Q: The target is alkylmercury lyase, with this sequence: MELRVLAVPDCPNLPLLLHRLRRALPEALAGDVVVDTVRNEAQAARLGMHGSPTLLVDGRDPFAPSGDTPTGLASRTYRGADGHAEGAPSVAQLVDAVRSPRGGRTTAPPP

The starting nanobody, numbered sequentially along its chain, is: EVQLLESGGGEVQPGGSLRLSCAASGFLFRTSIMSWYRQAPGKQREWVSIINTDGRTVYAESVKGRFTISRDNAKNTLYLQMSSLRAEDTAVYYCARFEVRNGRIDLKNIFPYWGQGTLVTVKP

Predicted starting complex, target first:
Amino acid sequence: MELRVLAVPDCPNLPLLLHRLRRALPEALAGDVVVDTVRNEAQAARLGMHGSPTLLVDGRDPFAPSGDTPTGLASRTYRGADGHAEGAPSVAQLVDAVRSPRGGRTTAPPP
Amino acid sequence: EVQLLESGGGEVQPGGSLRLSCAASGFLFRTSIMSWYRQAPGKQREWVSIINTDGRTVYAESVKGRFTISRDNAKNTLYLQMSSLRAEDTAVYYCARFEVRNGRIDLKNIFPYWGQGTLVTVKP
């Protein structure tokens, strides 16, 4: 399993994502993550960043909205089961993403 | 060597206020993303607030509107102003320096720099 995180420079939610990702992985599976700093729209498009930060699991975004959502440098919003919007997925969402990247239809894009 | 020293914790009544400080040394403070975390008894350490280098802030939902993170780059000091304190805010509060570079990062060591913590107790 390859873990990659895309973020703009000084993204305040990058530390939160990485902290939660470490908590979501069992110690036996915890390993390296590759962080790519994305500085412009062309890089965002090439790397598949749909807002900062973006997690890729084996090259795929487990939280990507359905349809043709554009890539970009804007701050990304994630909603947990409680409906609260945050700048990174919850630990529970990350557990689901790394165990079953194509889990149920509950990963619909936010309104 | 990176050093982070939290202070300002103590015992307070519900609805009260405290200001936590974190004295930092051994790194370029003004170019670091800084954060506060807390750990309540029997719980995992949780994120409270983050401040980036240009002063943009992010707060956990549970503390929005009650806590304010700030930094003083001239004094290499991070602050957490806490108000409207509740019993659920009882925890050891930790200052953390986040250092992330482009490239490979070992997830086991993504927070290599933590302070010793300062205890905040909100009495019932």
């Amino acid at each position: 399993m390859e873990l990659r995180v895309l973020a703009v420079p000084d993204c305040p939610n990058l530390p939160l994502l990485l902290h939660r990702l470490r908590r979501a992985l069992p110690e036996a599976l915890a390993g390296d993550v590759v962080v790519d700093t994305v500085r412009n729209e062309a890089q965002a498009a090439r790397l598949g960043m749909h807002g900062s930060p973006t997690l890729l699991v084996d090259g795929r975004d487990p939280f990507a909205p359905s349809g043709d959502t554009p890539t970009g440098l804007a701050s990304r919003t994630y909603r947990g089961a409680d409906g609260h919007a945050e700048g990174a997925p919850s630990v529970a969402q990350l557990v689901d993403a790394v165990r079953s990247p194509r889990g149920g239809r509950t990963t619909a894009p936010p309104p | 060597e990176v050093q982070l020293l939290e202070s300002g914790g103590g015992e307070v009544q519900p609805g009260g206020s405290l200001r936590l400080s974190c004295a930092a040394s051994g790194f370029l403070f003004r170019t670091s993303i800084m954060s506060w975390y807390r750990q309540a008894p029997g719980k995992q350490r949780e994120w409270v607030s983050i401040i980036n280098t240009d002063g943009r802030t992010v707060y956990a939902e549970s503390v929005k509107g009650r806590f304010t993170i700030s930094r003083d780059n001239a004094k290499n000091t991070l602050y957490l102003q806490m108000s409207s304190l509740r019993a659920e805010d009882t925890a050891v509060y930790y200052c953390a320096r986040f250092e992330v570079r482009n490239g490979r990062i070992d997830l086991k060591n993504i927070f290599p720099y933590w302070g010793q913590g300062t205890l905040v107790t909100v009495k019932p």

A: All structures and effects on binding here are computed predictions, with nothing measured in a lab.

Q: How does the first trial, Lys108→Arg in the binder's CDR3, fare?

A: It is about level by the score, so the starting design remains the current lead. Lysine touches target Ala30, while arginine also reaches Arg22 and forms a salt bridge with Glu27. Binder Leu107 loses its backbone hydrogen bond to target Gly31, which may offset that gain.

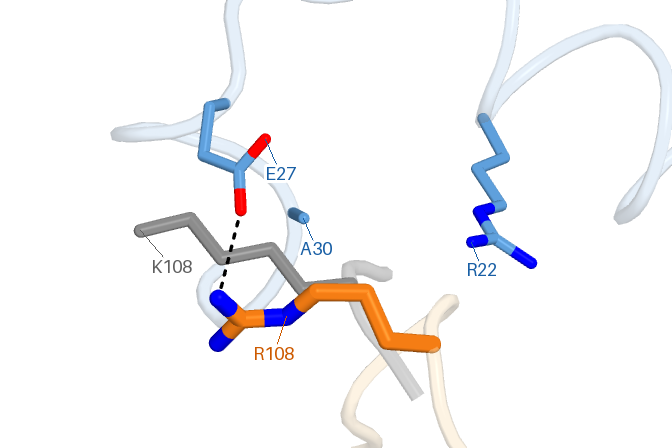
Lys108→Arg beside target Arg22, Glu27 and Ala30, with the old side chain gray, the new one orange and target residues blue. Only one of the repeated predictions is pictured each time, with dashes for its possible hydrogen bonds; the description keeps to bonds found in a majority of the models.

Q: What about Gly103→Phe + Leu107→Ile, both in CDR3?

A: That variant is expected to be a far weaker binder. Gly103 pairs its backbone with target strand residue Val35, and Leu107 rests against target Leu21, Gly31 and Val33. The variant cannot be placed reliably on the target, and neither mutation can be blamed alone.

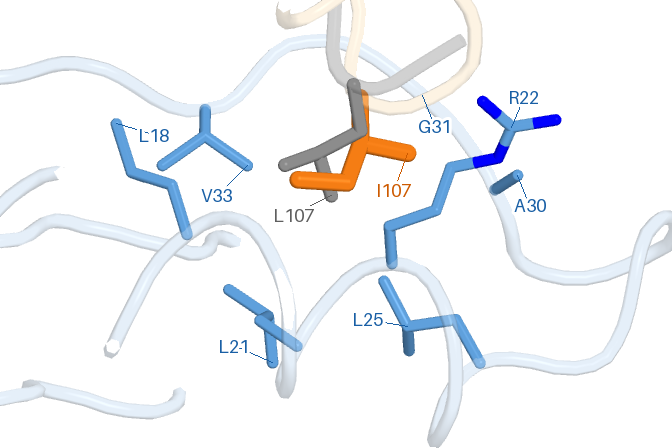
Leu107→Ile among target Leu21, Gly31 and Val33.

Q: What does Asn52→Ile do in CDR2?

A: Predicted binding hardly changes, and asparagine stays. Isoleucine gives up a hydrogen bond to the backbone of target Asp10 for packing against Asp10 and Pro12, apparently an even trade here.

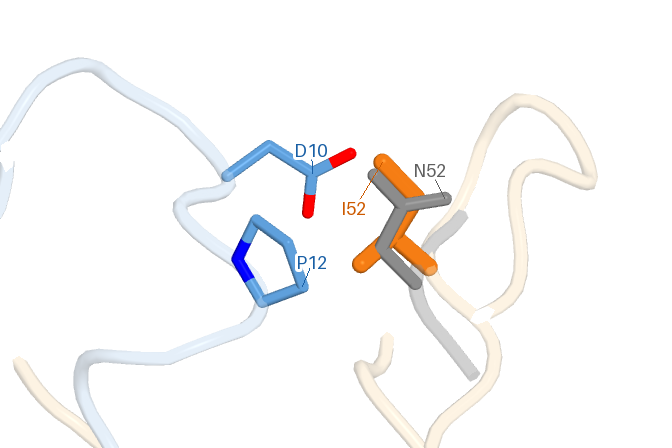
Asn52→Ile next to target Asp10 and Pro12.

Q: And Val58→His + Asp106→Leu?

A: The pair is inferior by the score. In CDR2, Val58 covers target Pro12, while Asp106 in CDR3 lies near the like charge of target Asp32. Polar histidine may suit the proline ring poorly, but there is no trustworthy pose, and the two effects cannot be separated.

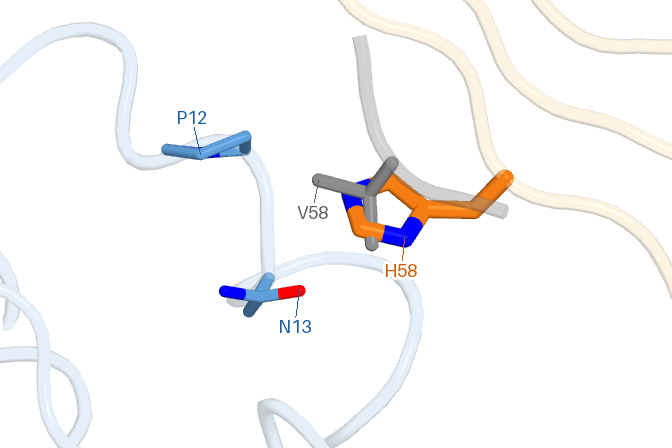
Val58→His near target Pro12 and Asn13.

Q: How does a larger ring do, with Phe98→Trp?

A: A weaker binder is expected. This CDR3 phenylalanine lies against Pro15 and Leu18 on a target helix. Tryptophan may be too bulky for that space, though its placement is uncertain.

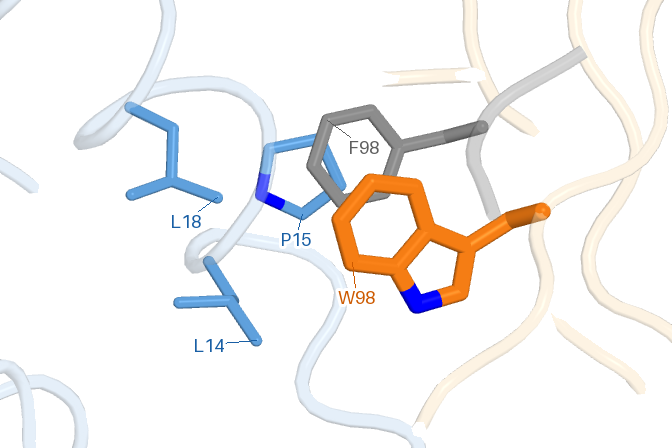
Phe98→Trp against target Leu14, Pro15 and Leu18.

Q: What happens with Phe111→Ser, further along CDR3?

A: By the score, it is inferior to the current lead. Phe111 meets target Pro15 and His19 on the same helix. No dependable structure emerges, but a small polar serine presumably cannot replace the ring's broad contact.

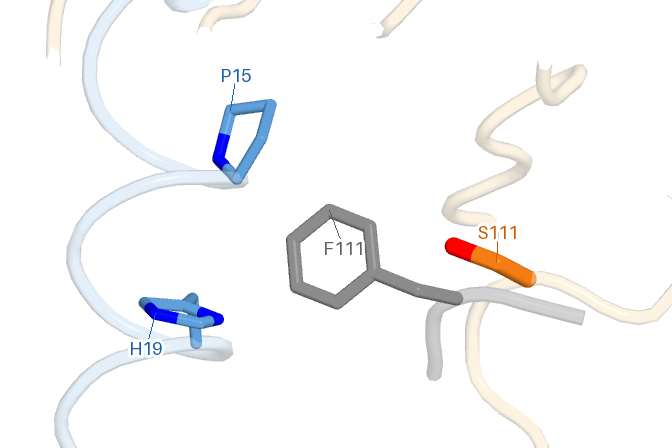
Phe111→Ser beside target Pro15 and His19.

Q: And Asp106→Gln + Phe111→Ala?

A: This is expected to be a weaker binder too. Glutamine removes the negative charge near target Asp32, while alanine removes the ring facing target Pro15 and His19. The new contacts are unresolved. A cost from losing the ring would fit the serine trial, though this pair does not isolate it.

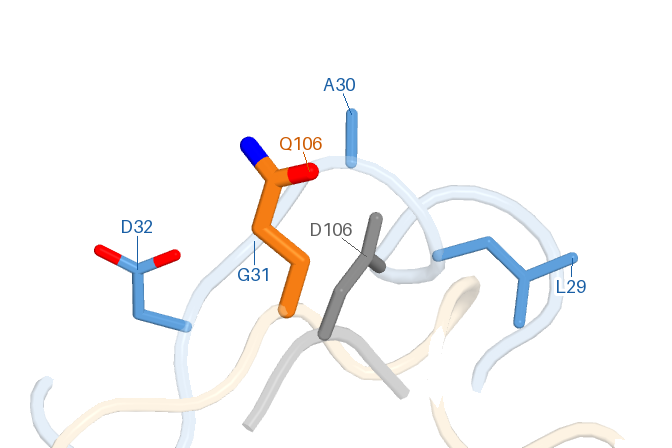
Asp106→Gln near target Ala30, Gly31 and Asp32.

Q: What comes of Leu107→Glu?

A: The design is inferior by the score. Leucine occupies a nonpolar patch formed by target Leu21, Gly31 and Val33. Burying a carboxylate there would probably be costly, although the variant has no reliable pose to confirm it.

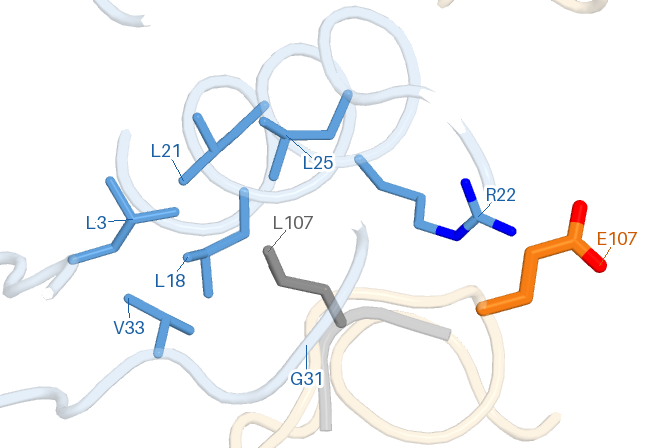
Leu107→Glu laid onto the earlier design's pose, among target Leu21, Gly31 and Val33.

Q: How about Phe111→Met?

A: Methionine is expected to make a much weaker binder, with no clear binding arrangement. It is hydrophobic but flexible, so target Pro15 and His19 may prefer a flat, rigid ring. The contacts do not explain why the drop exceeds serine's.

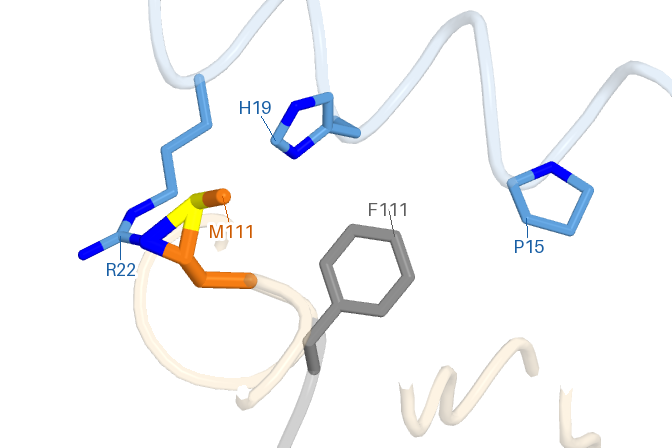
Phe111→Met with target Pro15, His19 and Arg22.

Q: What is the effect of Thr53→Tyr in CDR2?

A: It roughly ties with the current lead and is not kept. Both residues touch target Asp10 and hydrogen-bond to it, which suggests that this site has room for a larger side chain without rewarding it.

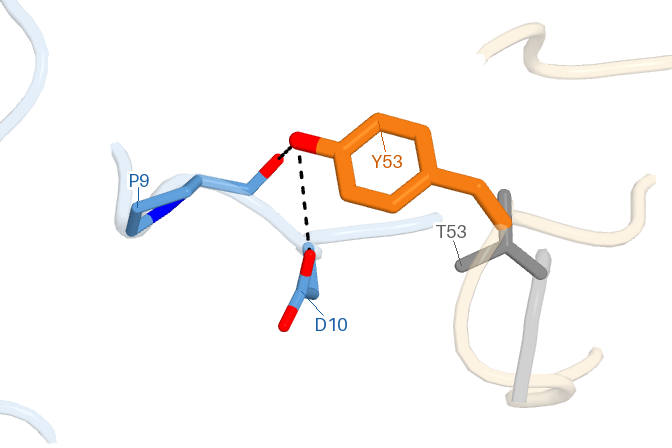
Thr53→Tyr beside target Pro9 and Asp10.

Q: What about Val58→Ile + Lys108→Arg?

A: This design is expected to be a much stronger binder, and it becomes the current lead. Ile58 keeps valine's contact with target Pro12 and extends to Asn13. Arg108 again adds contact with target Arg22 and a salt bridge to Glu27, and binder Asn102 gains a hydrogen bond to target Thr37. Since Arg108 alone makes little difference, Ile58 seems necessary for the gain, either by itself or together with the arginine.

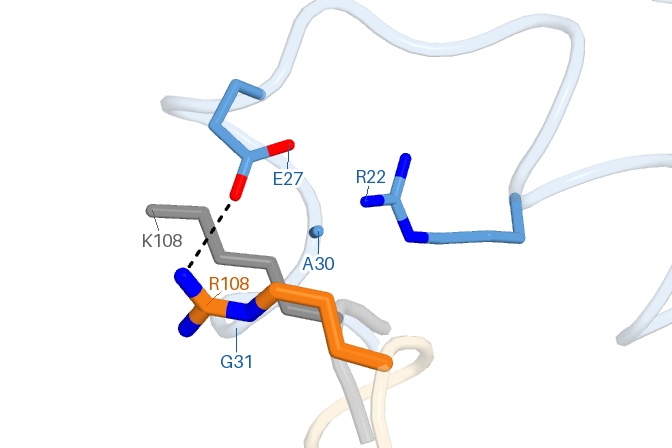
Lys108→Arg with target Arg22, Glu27 and Ala30.

Q: On that background, how does Ile105→Val in CDR3 fare?

A: It is far inferior by the score. In the current lead, Ile105 nestles among target Leu18, Val33 and Val35, bridging helix and strand. Valine retains the backbone hydrogen bond to Val33, but its side chain reaches only Val35. Being one carbon shorter apparently leaves this hydrophobic groove underfilled.

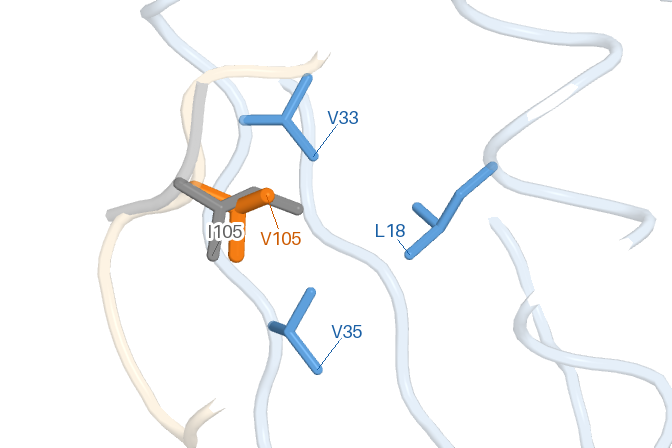
Ile105→Val among target Leu18, Val33 and Val35.

Q: And Asn102→Val, in the same loop?

A: A much weaker binder is expected. Asparagine hydrogen-bonds to both the backbone and side chain of target Thr37. Valine's side chain can do neither and only grazes the strand from Val35 to Thr37, so a polar anchor is probably lost.

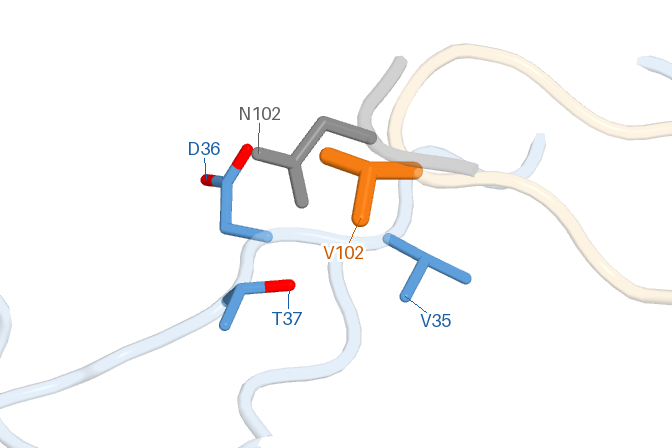
Asn102→Val along target Val35, Asp36 and Thr37.

Q: What does Asn52→Asp + Arg104→Tyr do?

A: Together they are far inferior by the score. Asp52 touches target Pro12 but loses asparagine's hydrogen bonds to Asp10, whose charge may repel it. In CDR3, Tyr104 exchanges arginine's salt bridge with target Asp32 for contact with Val34. Either loss could matter.

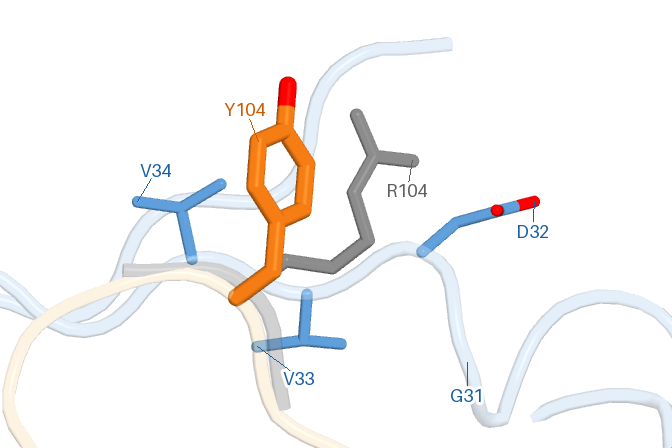
Arg104→Tyr near target Asp32 and Val34.

Q: What about a positive charge, with Asn52→Arg?

A: That is expected to be a far weaker binder as well. Arginine makes no salt bridge with target Asp10 and lies against Pro12 instead. The asparagine's hydrogen bonds disappear, as does binder Thr53's backbone bond to Asp10. Geometry seems to count for more than opposite charge here.

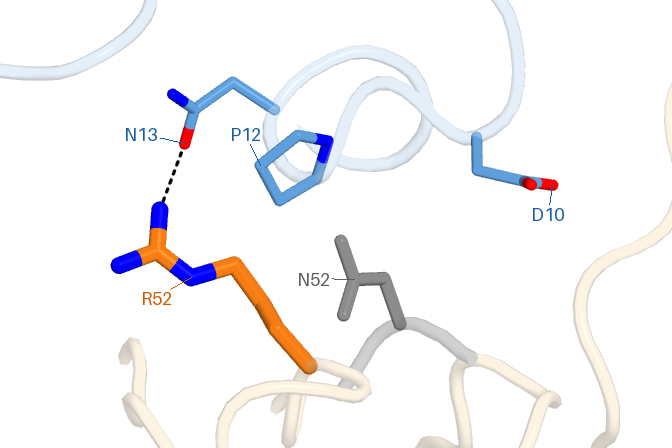
Asn52→Arg with target Asp10, Pro12 and Asn13.

Q: How does Thr53→Ser compare?

A: It is superior by the score and joins Ile58 and Arg108 in the current lead. Serine keeps the backbone and side-chain hydrogen bonds to target Asp10 while shedding threonine's packing there. Binder framework residues Tyr37 and Trp47 gain, respectively, a hydrogen bond and a contact with target His19. Losing the methyl branch may let the binder settle differently, though size alone is an unlikely cause, since tyrosine is tolerated in the starting design.

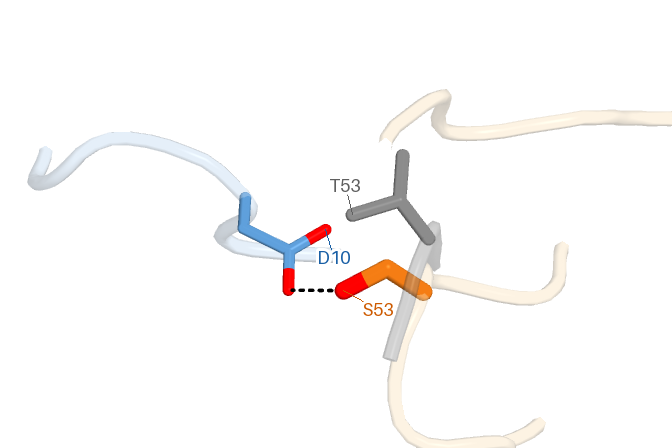
Thr53→Ser beside target Asp10.

Q: What does Asn52→Ile do on this background?

A: Here it is expected to give a much weaker binder. Isoleucine still touches target Asp10 and Pro12, as in its earlier, neutral trial. However, the asparagine it replaces now bonds to Asp10's side chain as well as its backbone, so there is plausibly more to lose.

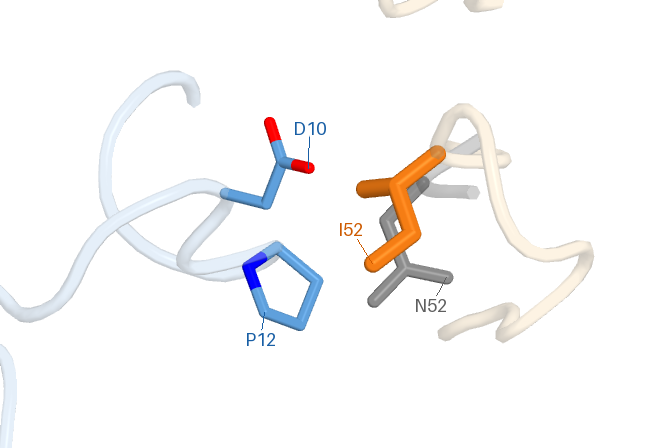
Asn52→Ile against target Asp10 and Pro12.

Q: And Leu107→Tyr?

A: Tyrosine is inferior by the score. Leucine sits among target Leu18, Leu21, Arg22, Ala30 and Val33, with a backbone bond to Ala30. Tyrosine instead meets Arg22, Leu25 and Gly31 and bonds to the backbone of Leu29. The ring seems to fit the pocket poorly, and its new contacts apparently do not compensate.

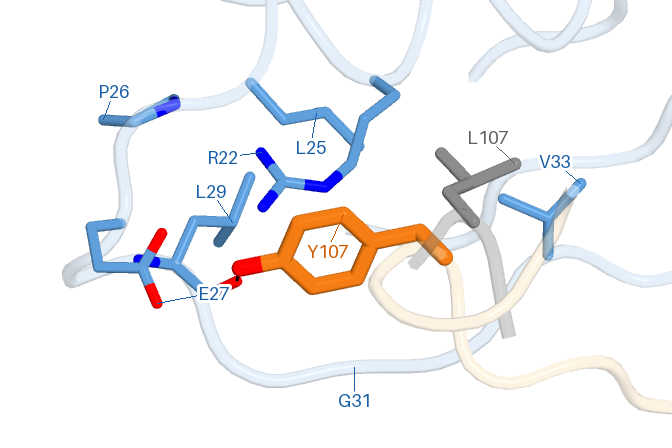
Leu107→Tyr near target Arg22, Leu25, Leu29 and Gly31.

Q: What happens with Ser53→Asp + Asp106→Tyr?

A: The expectation is a far weaker binder. Ser53 hydrogen-bonds to target Asp10, whereas Asp106 only brushes target Ala30 and Gly31. Repulsion between the new aspartate and Asp10 is plausible, but with two mutations and no settled pose, the cause stays open.

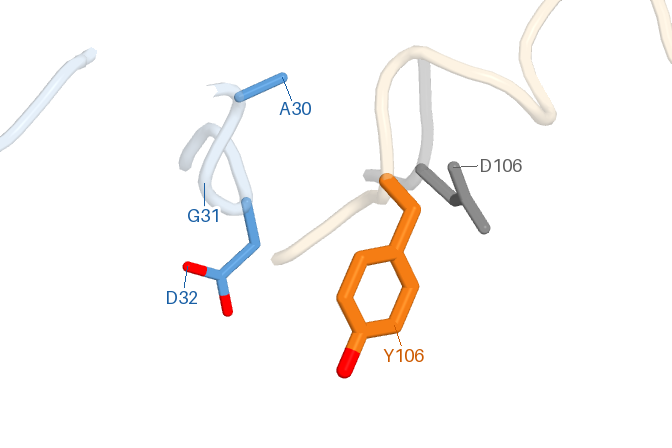
Asp106→Tyr beside target Ala30, Gly31 and Asp32.

Q: Which design is best overall?

A: The one carrying Thr53→Ser + Val58→Ile + Lys108→Arg. It is expected to be a much stronger binder than the starting design, with moderate confidence in its modelled interface.

Its sequence is: EVQLLESGGGEVQPGGSLRLSCAASGFLFRTSIMSWYRQAPGKQREWVSIINSDGRTIYAESVKGRFTISRDNAKNTLYLQMSSLRAEDTAVYYCARFEVRNGRIDLRNIFPYWGQGTLVTVKP

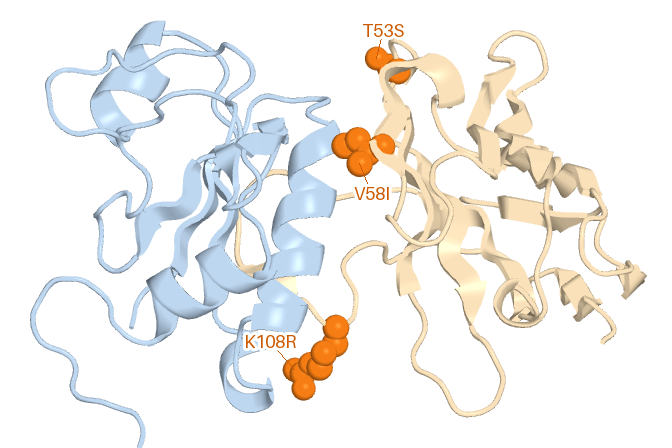
The whole final complex, with the target pale blue, the binder pale orange and the side chains of Ser53, Ile58 and Arg108 as orange spheres.

Q: What does this target want from a binder?

A: The predictions favor a CDR3 with closely fitted hydrophobic side chains: Phe98 and Phe111 on the target helix around Pro15, and Ile105 and Leu107 between that helix and the Val33 strand. Binder Gly103 and Ile105 pair their backbones with the strand, and Asn102 bonds to target Thr37.

In CDR2, they favor compact, neutral hydrogen-bonding residues, Asn52 and Ser53, facing target Asp10. Ile58 over target Pro12 and Asn13 is favored in combination with Arg108 reaching target Glu27.

They argue against replacing the binder's Phe111 ring, enlarging Phe98, shortening Ile105, putting a charge or a large ring at position 107, or giving up the hydrogen bonds of Asn52 and Asn102.